The starting design is a 79-residue minibinder that lays its N-terminal loop across an SH2 domain-containing protein, with its strands resting against the neighboring surface.

Target sequence: VYLNLYPETMSSKNRISDHFIDADIYRKPWYAGGCDRKTADDALFRLNKDGAFMVRKSSGHDAQQPYTLVVFYNGRVYNIPIRYIPSTQQYALGREKKGEEHFSSISKIIENHQRNPLVLIDSQSNAKEATKLCYPVKP

Starting binder: DDGDIATAFKTMFVKDPSGKEYYVAIDSDNEVLSVYDVAENKIVYKDAKILKKTKDSLVLEVTDKKGKKEILYLKRLKQ

Modelled complex:
Amino acid sequence: VYLNLYPETMSSKNRISDHFIDADIYRKPWYAGGCDRKTADDALFRLNKDGAFMVRKSSGHDAQQPYTLVVFYNGRVYNIPIRYIPSTQQYALGREKKGEEHFSSISKIIENHQRNPLVLIDSQSNAKEATKLCYPVKP
Amino acid sequence: DDGDIATAFKTMFVKDPSGKEYYVAIDSDNEVLSVYDVAENKIVYKDAKILKKTKDSLVLEVTDKKGKKEILYLKRLKQ
């Protein structure tokens, strides 16, 4: 049985969207919550499956980057920011860029990239890879 | 802790005349970022240039990894 413990004053009209917009993410097979980066990276390395992924809370204190998408492909683990855009109450994946797609929820980002490949860019070599999000992981 | 970059671009889901399926990622400047081969789950050309784009079709000049150019005639798939 799930109890709603969120304070009414914090969520008067539009403030639910700032912290708990996607309440069903807590039940998703790919949501790792407060799992730290090393634990997430190690879990994906051990599984060693291209397209394995999870979402964790970001380790930083940036309110505009609340989550991180973690993806394994071709022997590498990519840690990709999920940004929150307060002016439109939407999310975006990756570093800010012109023409980027915005989503109303994190689940919609994941659902989109389970069908549409995500382009992965190695910051050192600029090599491009791409993969769909194939295997949800919870460490 | 942000060592890597990923990007979400609009993609066009397409097939060639043989039925081979691709996703083509196109940026806001209408330049091709990647040509993704669905069956192989990987990017397959090092470079691509749009020769013609309509709502339902895409013609690309692609460059393979050996530097050879060819023309892909692609039709849009739904979804």

In the binder's loop, D1 and D4 form salt bridges with target R56 and R76, respectively, while I5 and T7 pair backbone to backbone with target I121 and V119. Between them, binder A6 nestles against target I80, L118 and L120. From the strands, binder Y23 and Y36 lean on target P117.

All structures and binding effects here are computed, not measured. Each design mutates the parent sequence, meaning the best binder so far.

What does Y23→W/K46→L do? It underperforms in silico. Binder Y23 hydrogen-bonds to the backbone of target R115, while binder K46 has no steady partner. Tryptophan lacks tyrosine's hydroxyl, which may matter, but the mutant cannot be placed reliably enough to tell.

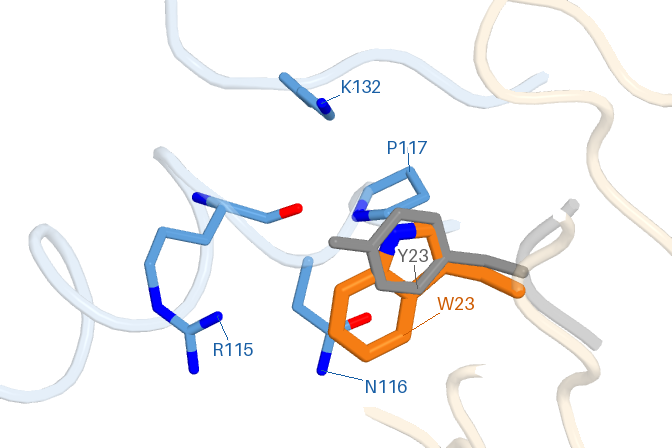
Y23→W near target R115 and P117, with the old side chain gray, the new one orange and target residues blue. Throughout, dashed lines are the polar contacts of just the one model drawn; the description keeps to bonds found in a majority of the models.

How does I5→D/T7→I fare? The pair is predicted to stabilize the complex and becomes the parent sequence. Binder D5 adds a salt bridge to target K97 and a hydrogen bond to the backbone of target R95. Binder I7 extends its packing to target V119 and I121, and both positions keep their backbone pairing. Charge matching and hydrophobic contact could each contribute.

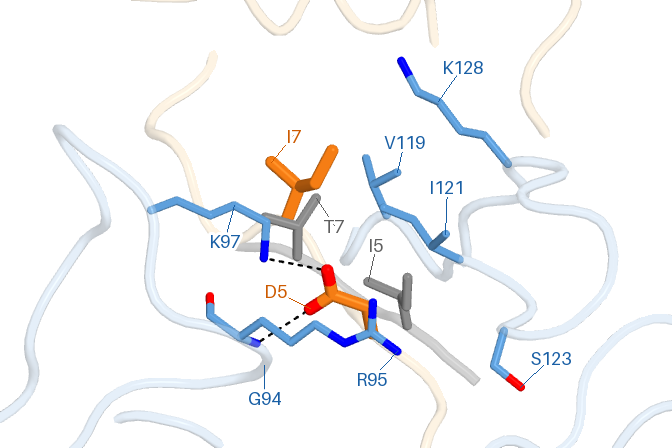
I5→D/T7→I with target R95, K97, V119 and I121.

What about D5→Y/I43→Q? Affinity is expected to fall sharply. Binder Y5 packs against the target but gives up the salt bridge to target K97 and the bond to target R95. On the fourth strand, binder Q43 trades some packing for a hydrogen bond to the backbone of target K128. Either mutation could be costly.

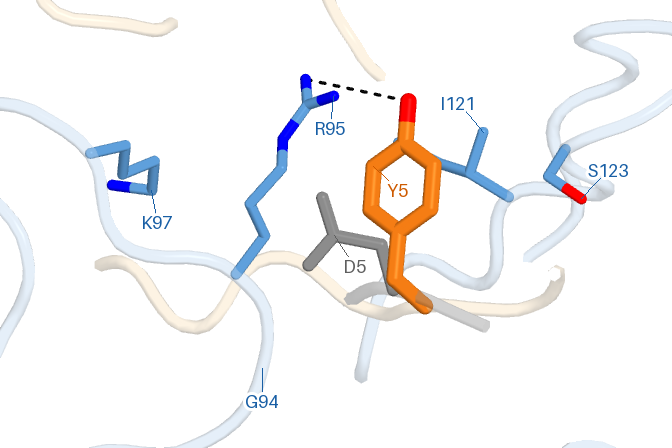
D5→Y with target R95, K97 and I121.

And D1→V/D5→Y? This design underperforms in silico. Binder position 1 only grazes target R37 with either side chain, whereas binder Y5 again forfeits the bridge to target K97. That makes the lost charge at position 5 the likelier cause.

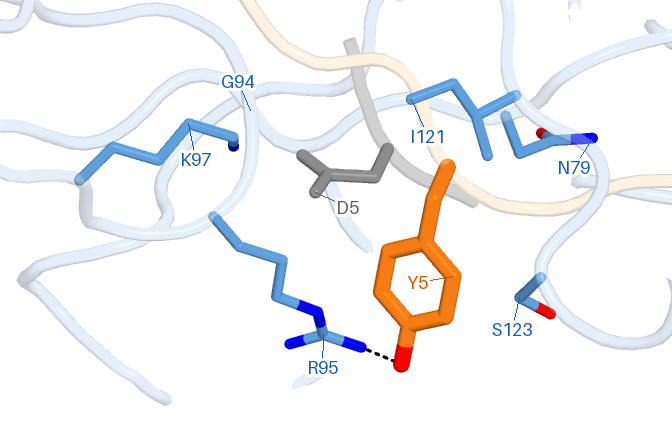
D5→Y among target N79, R95, K97 and S123.

What follows from D2→E/Y23→W/V38→M? Together they are predicted to destabilize the complex. Binder D2 bridges to target R56 and hydrogen-bonds to target T68, and the longer glutamate does neither despite its identical charge. Binder W23 packs more broadly but loses the bond to target R115, while binder position 38 stays peripheral. The lost polar contacts may outweigh the added packing.

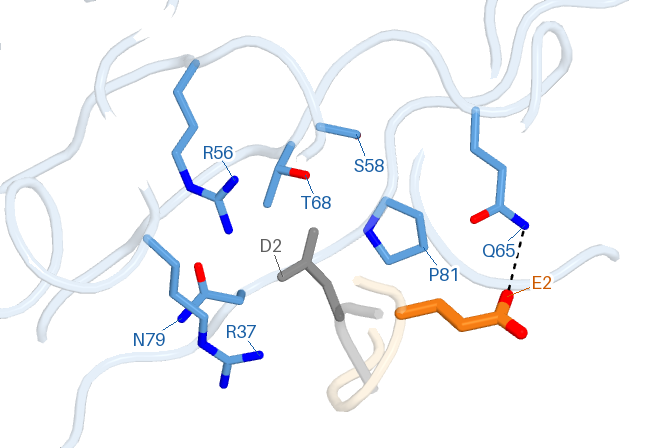
D2→E with target R56, Q65, T68 and P81.

Where does A25→Y/L33→Q lead? It is expected to enhance affinity, and both mutations carry forward. On the second strand, binder A25 has no steady contact, but tyrosine reaches target V119 and hydrogen-bonds to the backbone of target P117. Binder Q33 loses the backbone bond that leucine makes to target K128. The tyrosine looks like the useful change, though it is not tested alone.

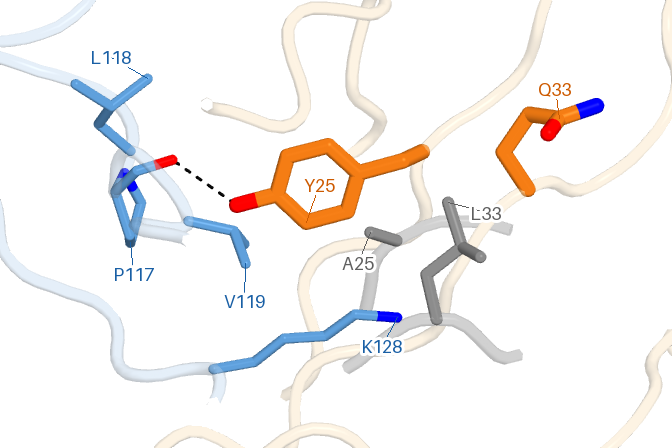
A25→Y/L33→Q with target P117, V119 and K128.

How does D5→V/Y23→E compare? It underperforms by a wide margin in silico. No dependable arrangement emerges, so the only clues come from the parent sequence. Valine cannot form a salt bridge with target K97, and glutamate removes the ring lying against target N116 and P117.

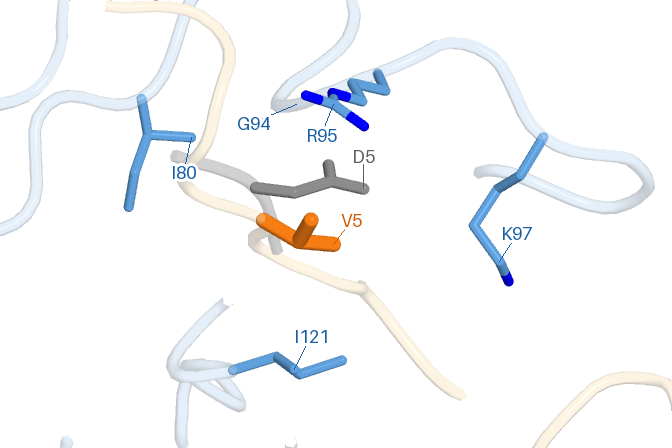
D5→V with target R95, K97 and I121.

What happens with D5→I/A6→T/I7→T? The trio is predicted to destabilize the complex severely, and the binder's placement becomes uncertain. The mutations remove the acid facing target K97, enlarge the residue against target I80 and L118, and shrink the hydrophobic group beside target V119. Their effects cannot be separated.

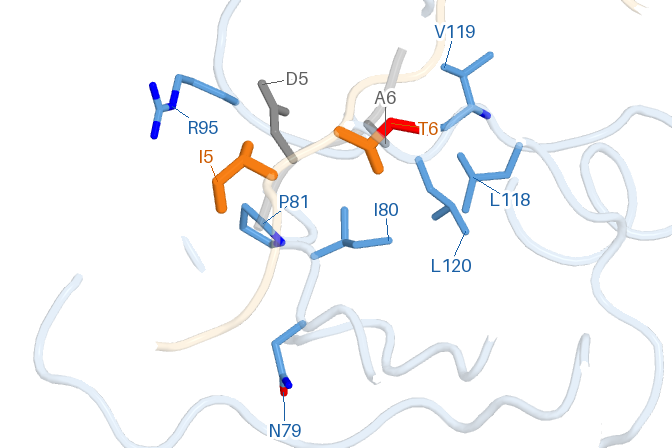
D5→I/A6→T with target I80, R95, L118 and L120.

What is the effect of A8→K/I43→L? It is expected to reduce affinity greatly. In the parent sequence, binder A8 touches target L93 and binder I43 touches target V119. A long, charged lysine may sit poorly beside that leucine, but there is no trustworthy model of the new contacts.

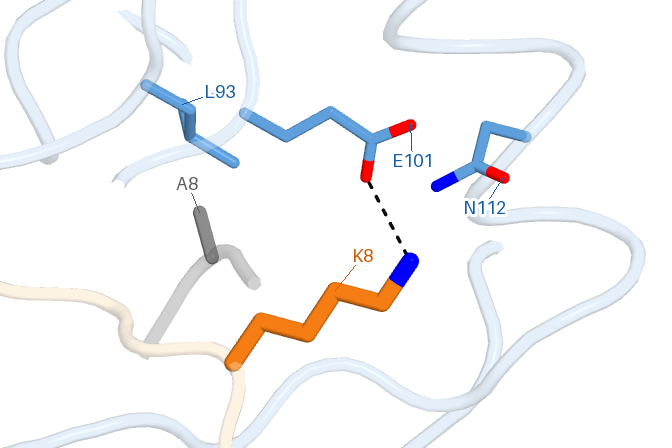
A8→K with target L93, E101 and N112.

How about D1→N/F9→G/D27→L? In silico, this design underperforms badly. Binder F9 lies along target K97, G99 and E100, and glycine gives up that packing while making the backbone more flexible. Binder L27 also loses aspartate's contact with target G99, and binder position 1 stays disengaged. A looser hold on this target loop is a plausible explanation.

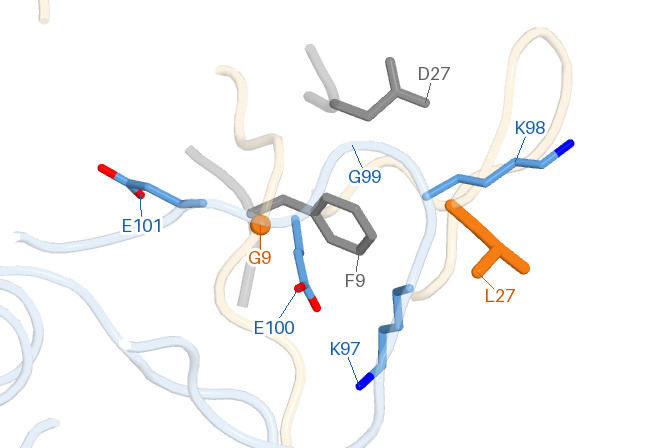
F9→G/D27→L beside the target loop from K97 to E101.

What comes of I7→R/Y23→F? A large loss of affinity is predicted. Binder R7 keeps the backbone pairing with target V119 but brings a positive charge close to target K128. Binder F23 preserves the ring's packing yet lacks the hydroxyl to bond with target R115. Repulsion and the missing bond may both count.

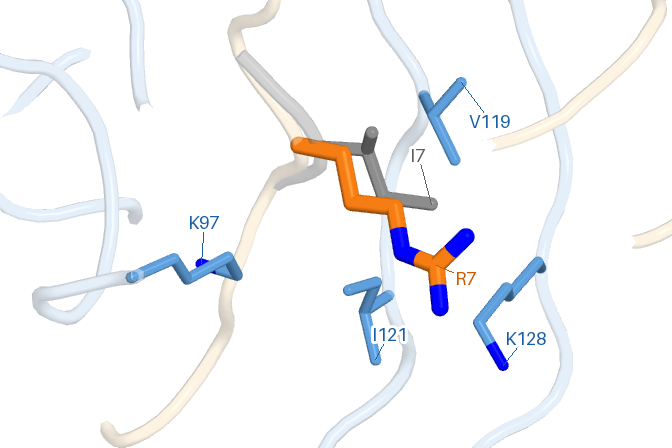
I7→R with target K97, V119 and K128.

How does F9→Y/T11→F turn out? It is predicted to destabilize the complex strongly. Binder F11 gains packing against target N116, but binder Y9 no longer reaches target E100, and binder D27 and S28 both let go of target G99. The extra bulk may disturb how that target loop meets the binder.

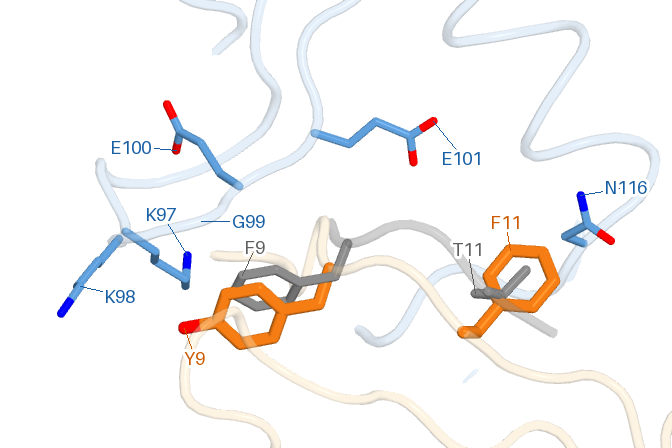
F9→Y/T11→F with target K97, G99, E100 and N116.

What does D5→N/D29→N/N41→E change? Expected affinity drops steeply. Binder N5 retains aspartate's hydrogen bonds and packing but loses the salt bridge to target K97, and binder N29 loses the one to target K98. Binder E41 also gives up a hydrogen bond to target Y73. Since asparagine is so close to aspartate in shape, charge probably matters here, though no single mutation can take the blame.

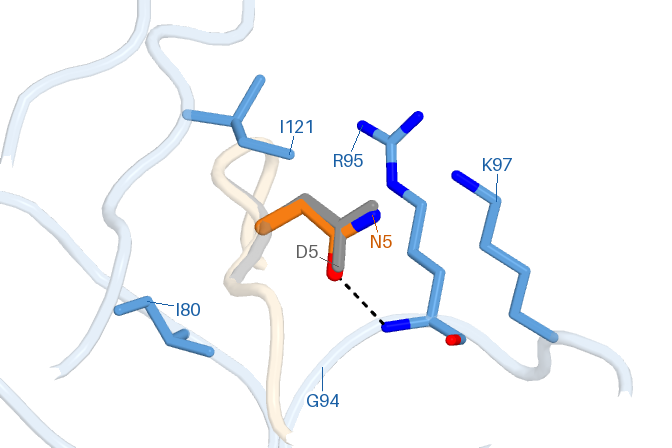
D5→N with target R95, K97 and I121.

And what of A6→Y/A8→K/T11→L? The design heavily underperforms in silico, with no reliable bound geometry. Tyrosine may be too large for the space binder A6 occupies by target I80 and L118, and lysine again replaces a small residue facing target L93. Binder T11 only skims target N116, so it offers little explanation.

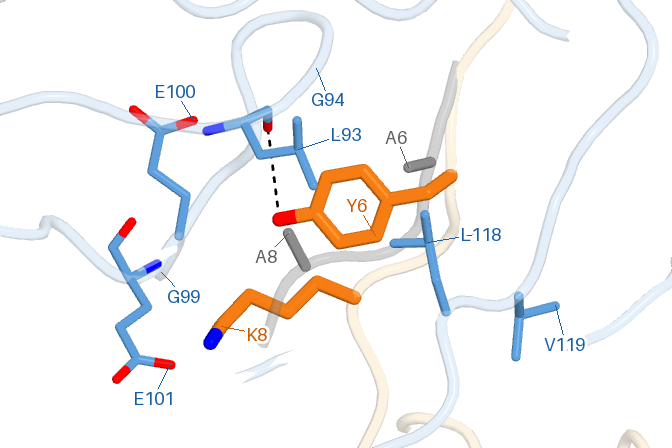
A6→Y/A8→K with target L93, E101 and L118.

Where does G3→S/D5→V land? It is expected to reduce affinity substantially. Binder G3 makes a backbone hydrogen bond to target R95, which the less flexible serine might disturb, and valine removes the acid beside target K97. Both ideas are tentative because the mutant's position on the target is unresolved.

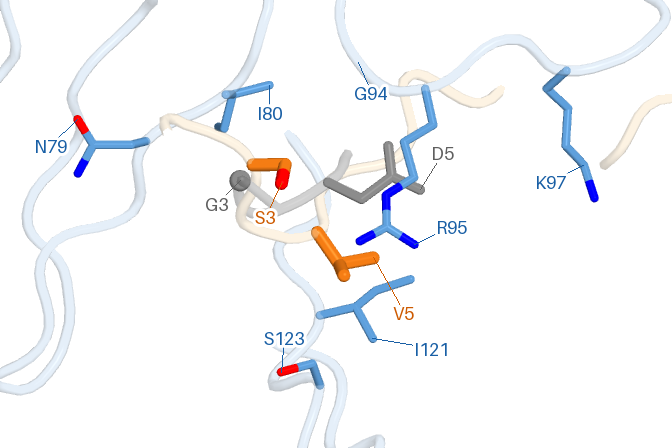
G3→S/D5→V with target N79, R95 and K97.

How does A8→I/I43→L perform? The pair is predicted to destabilize the complex. Both residues gain packing, binder I8 against target E100 and binder L43 against target K128, E129 and A130. However, binder D27 and S28 lose their hold on target G99, suggesting that the local gains come at a cost elsewhere.

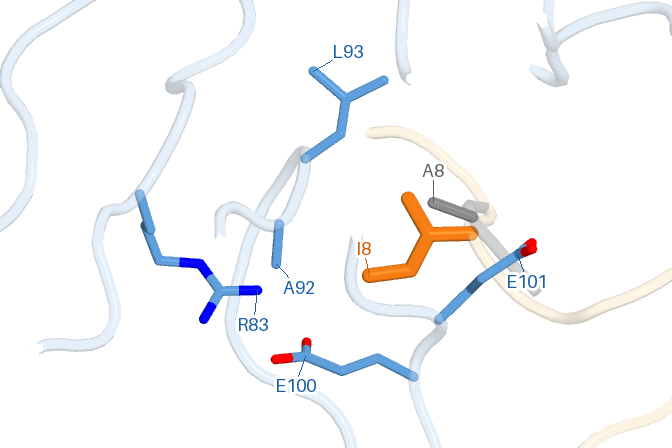
A8→I with target L93, E100 and E101.

What results from D2→S/F9→T/D29→S? Predicted affinity is essentially unchanged, so the parent sequence stays. Binder T9 sheds most of the ring's packing, and binder S29 loses the bridge to target K98. Meanwhile, binder S2 settles against target I80 and P81, and the backbone of binder D1 bonds to target R37. These gains may offset the losses.

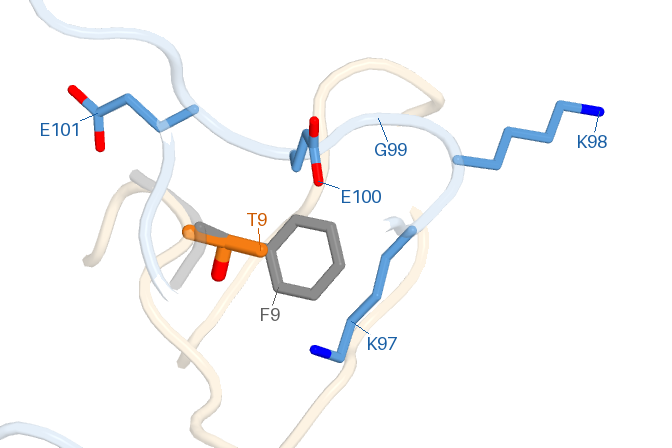
F9→T with target K97, G99 and E101.

What does A8→T/S28→G/S34→A bring? It outperforms in silico and becomes the parent sequence. Binder T8 keeps its contact with target L93 and its backbone pairing with target E101, then adds a side-chain hydrogen bond to that same backbone. Binder G28 pairs with target K98 instead of G99, while binder A34 just brushes target V119. Threonine's hydroxyl and glycine's flexibility are both plausible contributors.

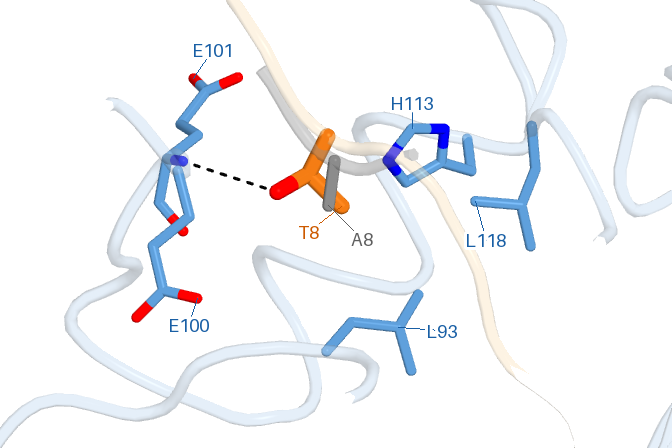
A8→T with target L93, E100 and E101.

How does D4→E/G28→E do? It is predicted to destabilize the complex markedly. Binder E4 keeps its bonds to target N79 but loses the salt bridge to target R76 and the bond to the backbone of target S123. Binder E28 swaps backbone pairing with target K98 for packing, and binder D29 loses its bridge to that lysine. Geometry seems to matter as much as charge.

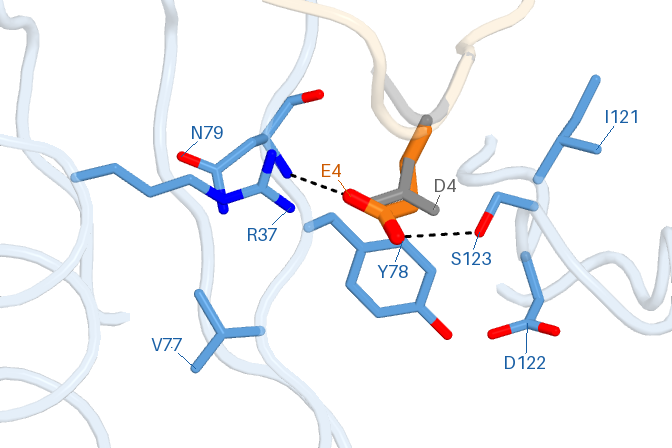
D4→E with target Y78, N79, D122 and S123.

The best design overall carries I5→D/T7→I/A8→T/A25→Y/S28→G/L33→Q/S34→A. It far outperforms the start in silico, and its interface is modelled with confidence.

Final binder: DDGDDAITFKTMFVKDPSGKEYYVYIDGDNEVQAVYDVAENKIVYKDAKILKKTKDSLVLEVTDKKGKKEILYLKRLKQ

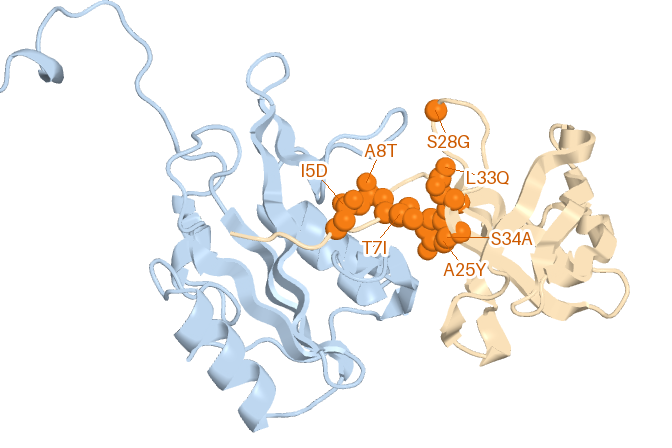
The whole final complex, with the target pale blue, the binder pale orange and side chains that differ from the start as orange spheres.

For this target, the predictions favor an extended binder loop whose backbone pairs with target N79, I121, V119 and E101. Along it, they favor aspartates at binder positions 4 and 5, facing target R76 and K97, followed by a small alanine at 6, a hydrophobic isoleucine at 7 and a compact, hydrogen-bonding threonine at 8. Binder F9, G28 and D29 hold the target loop around K98, although F9 and D29 can be replaced when other contacts appear to compensate. On the binder's strands, the favored design has tyrosines at 23, 25 and 36, the latter two meeting target P117.

The predictions argue against removing the charge from binder D5, lengthening D4, putting bulk at position 6, introducing positive side chains at 7 or 8, or replacing Y23. Because every design combines mutations, these are inferred preferences, and the most consistent is for aspartate at binder position 5, beside target K97.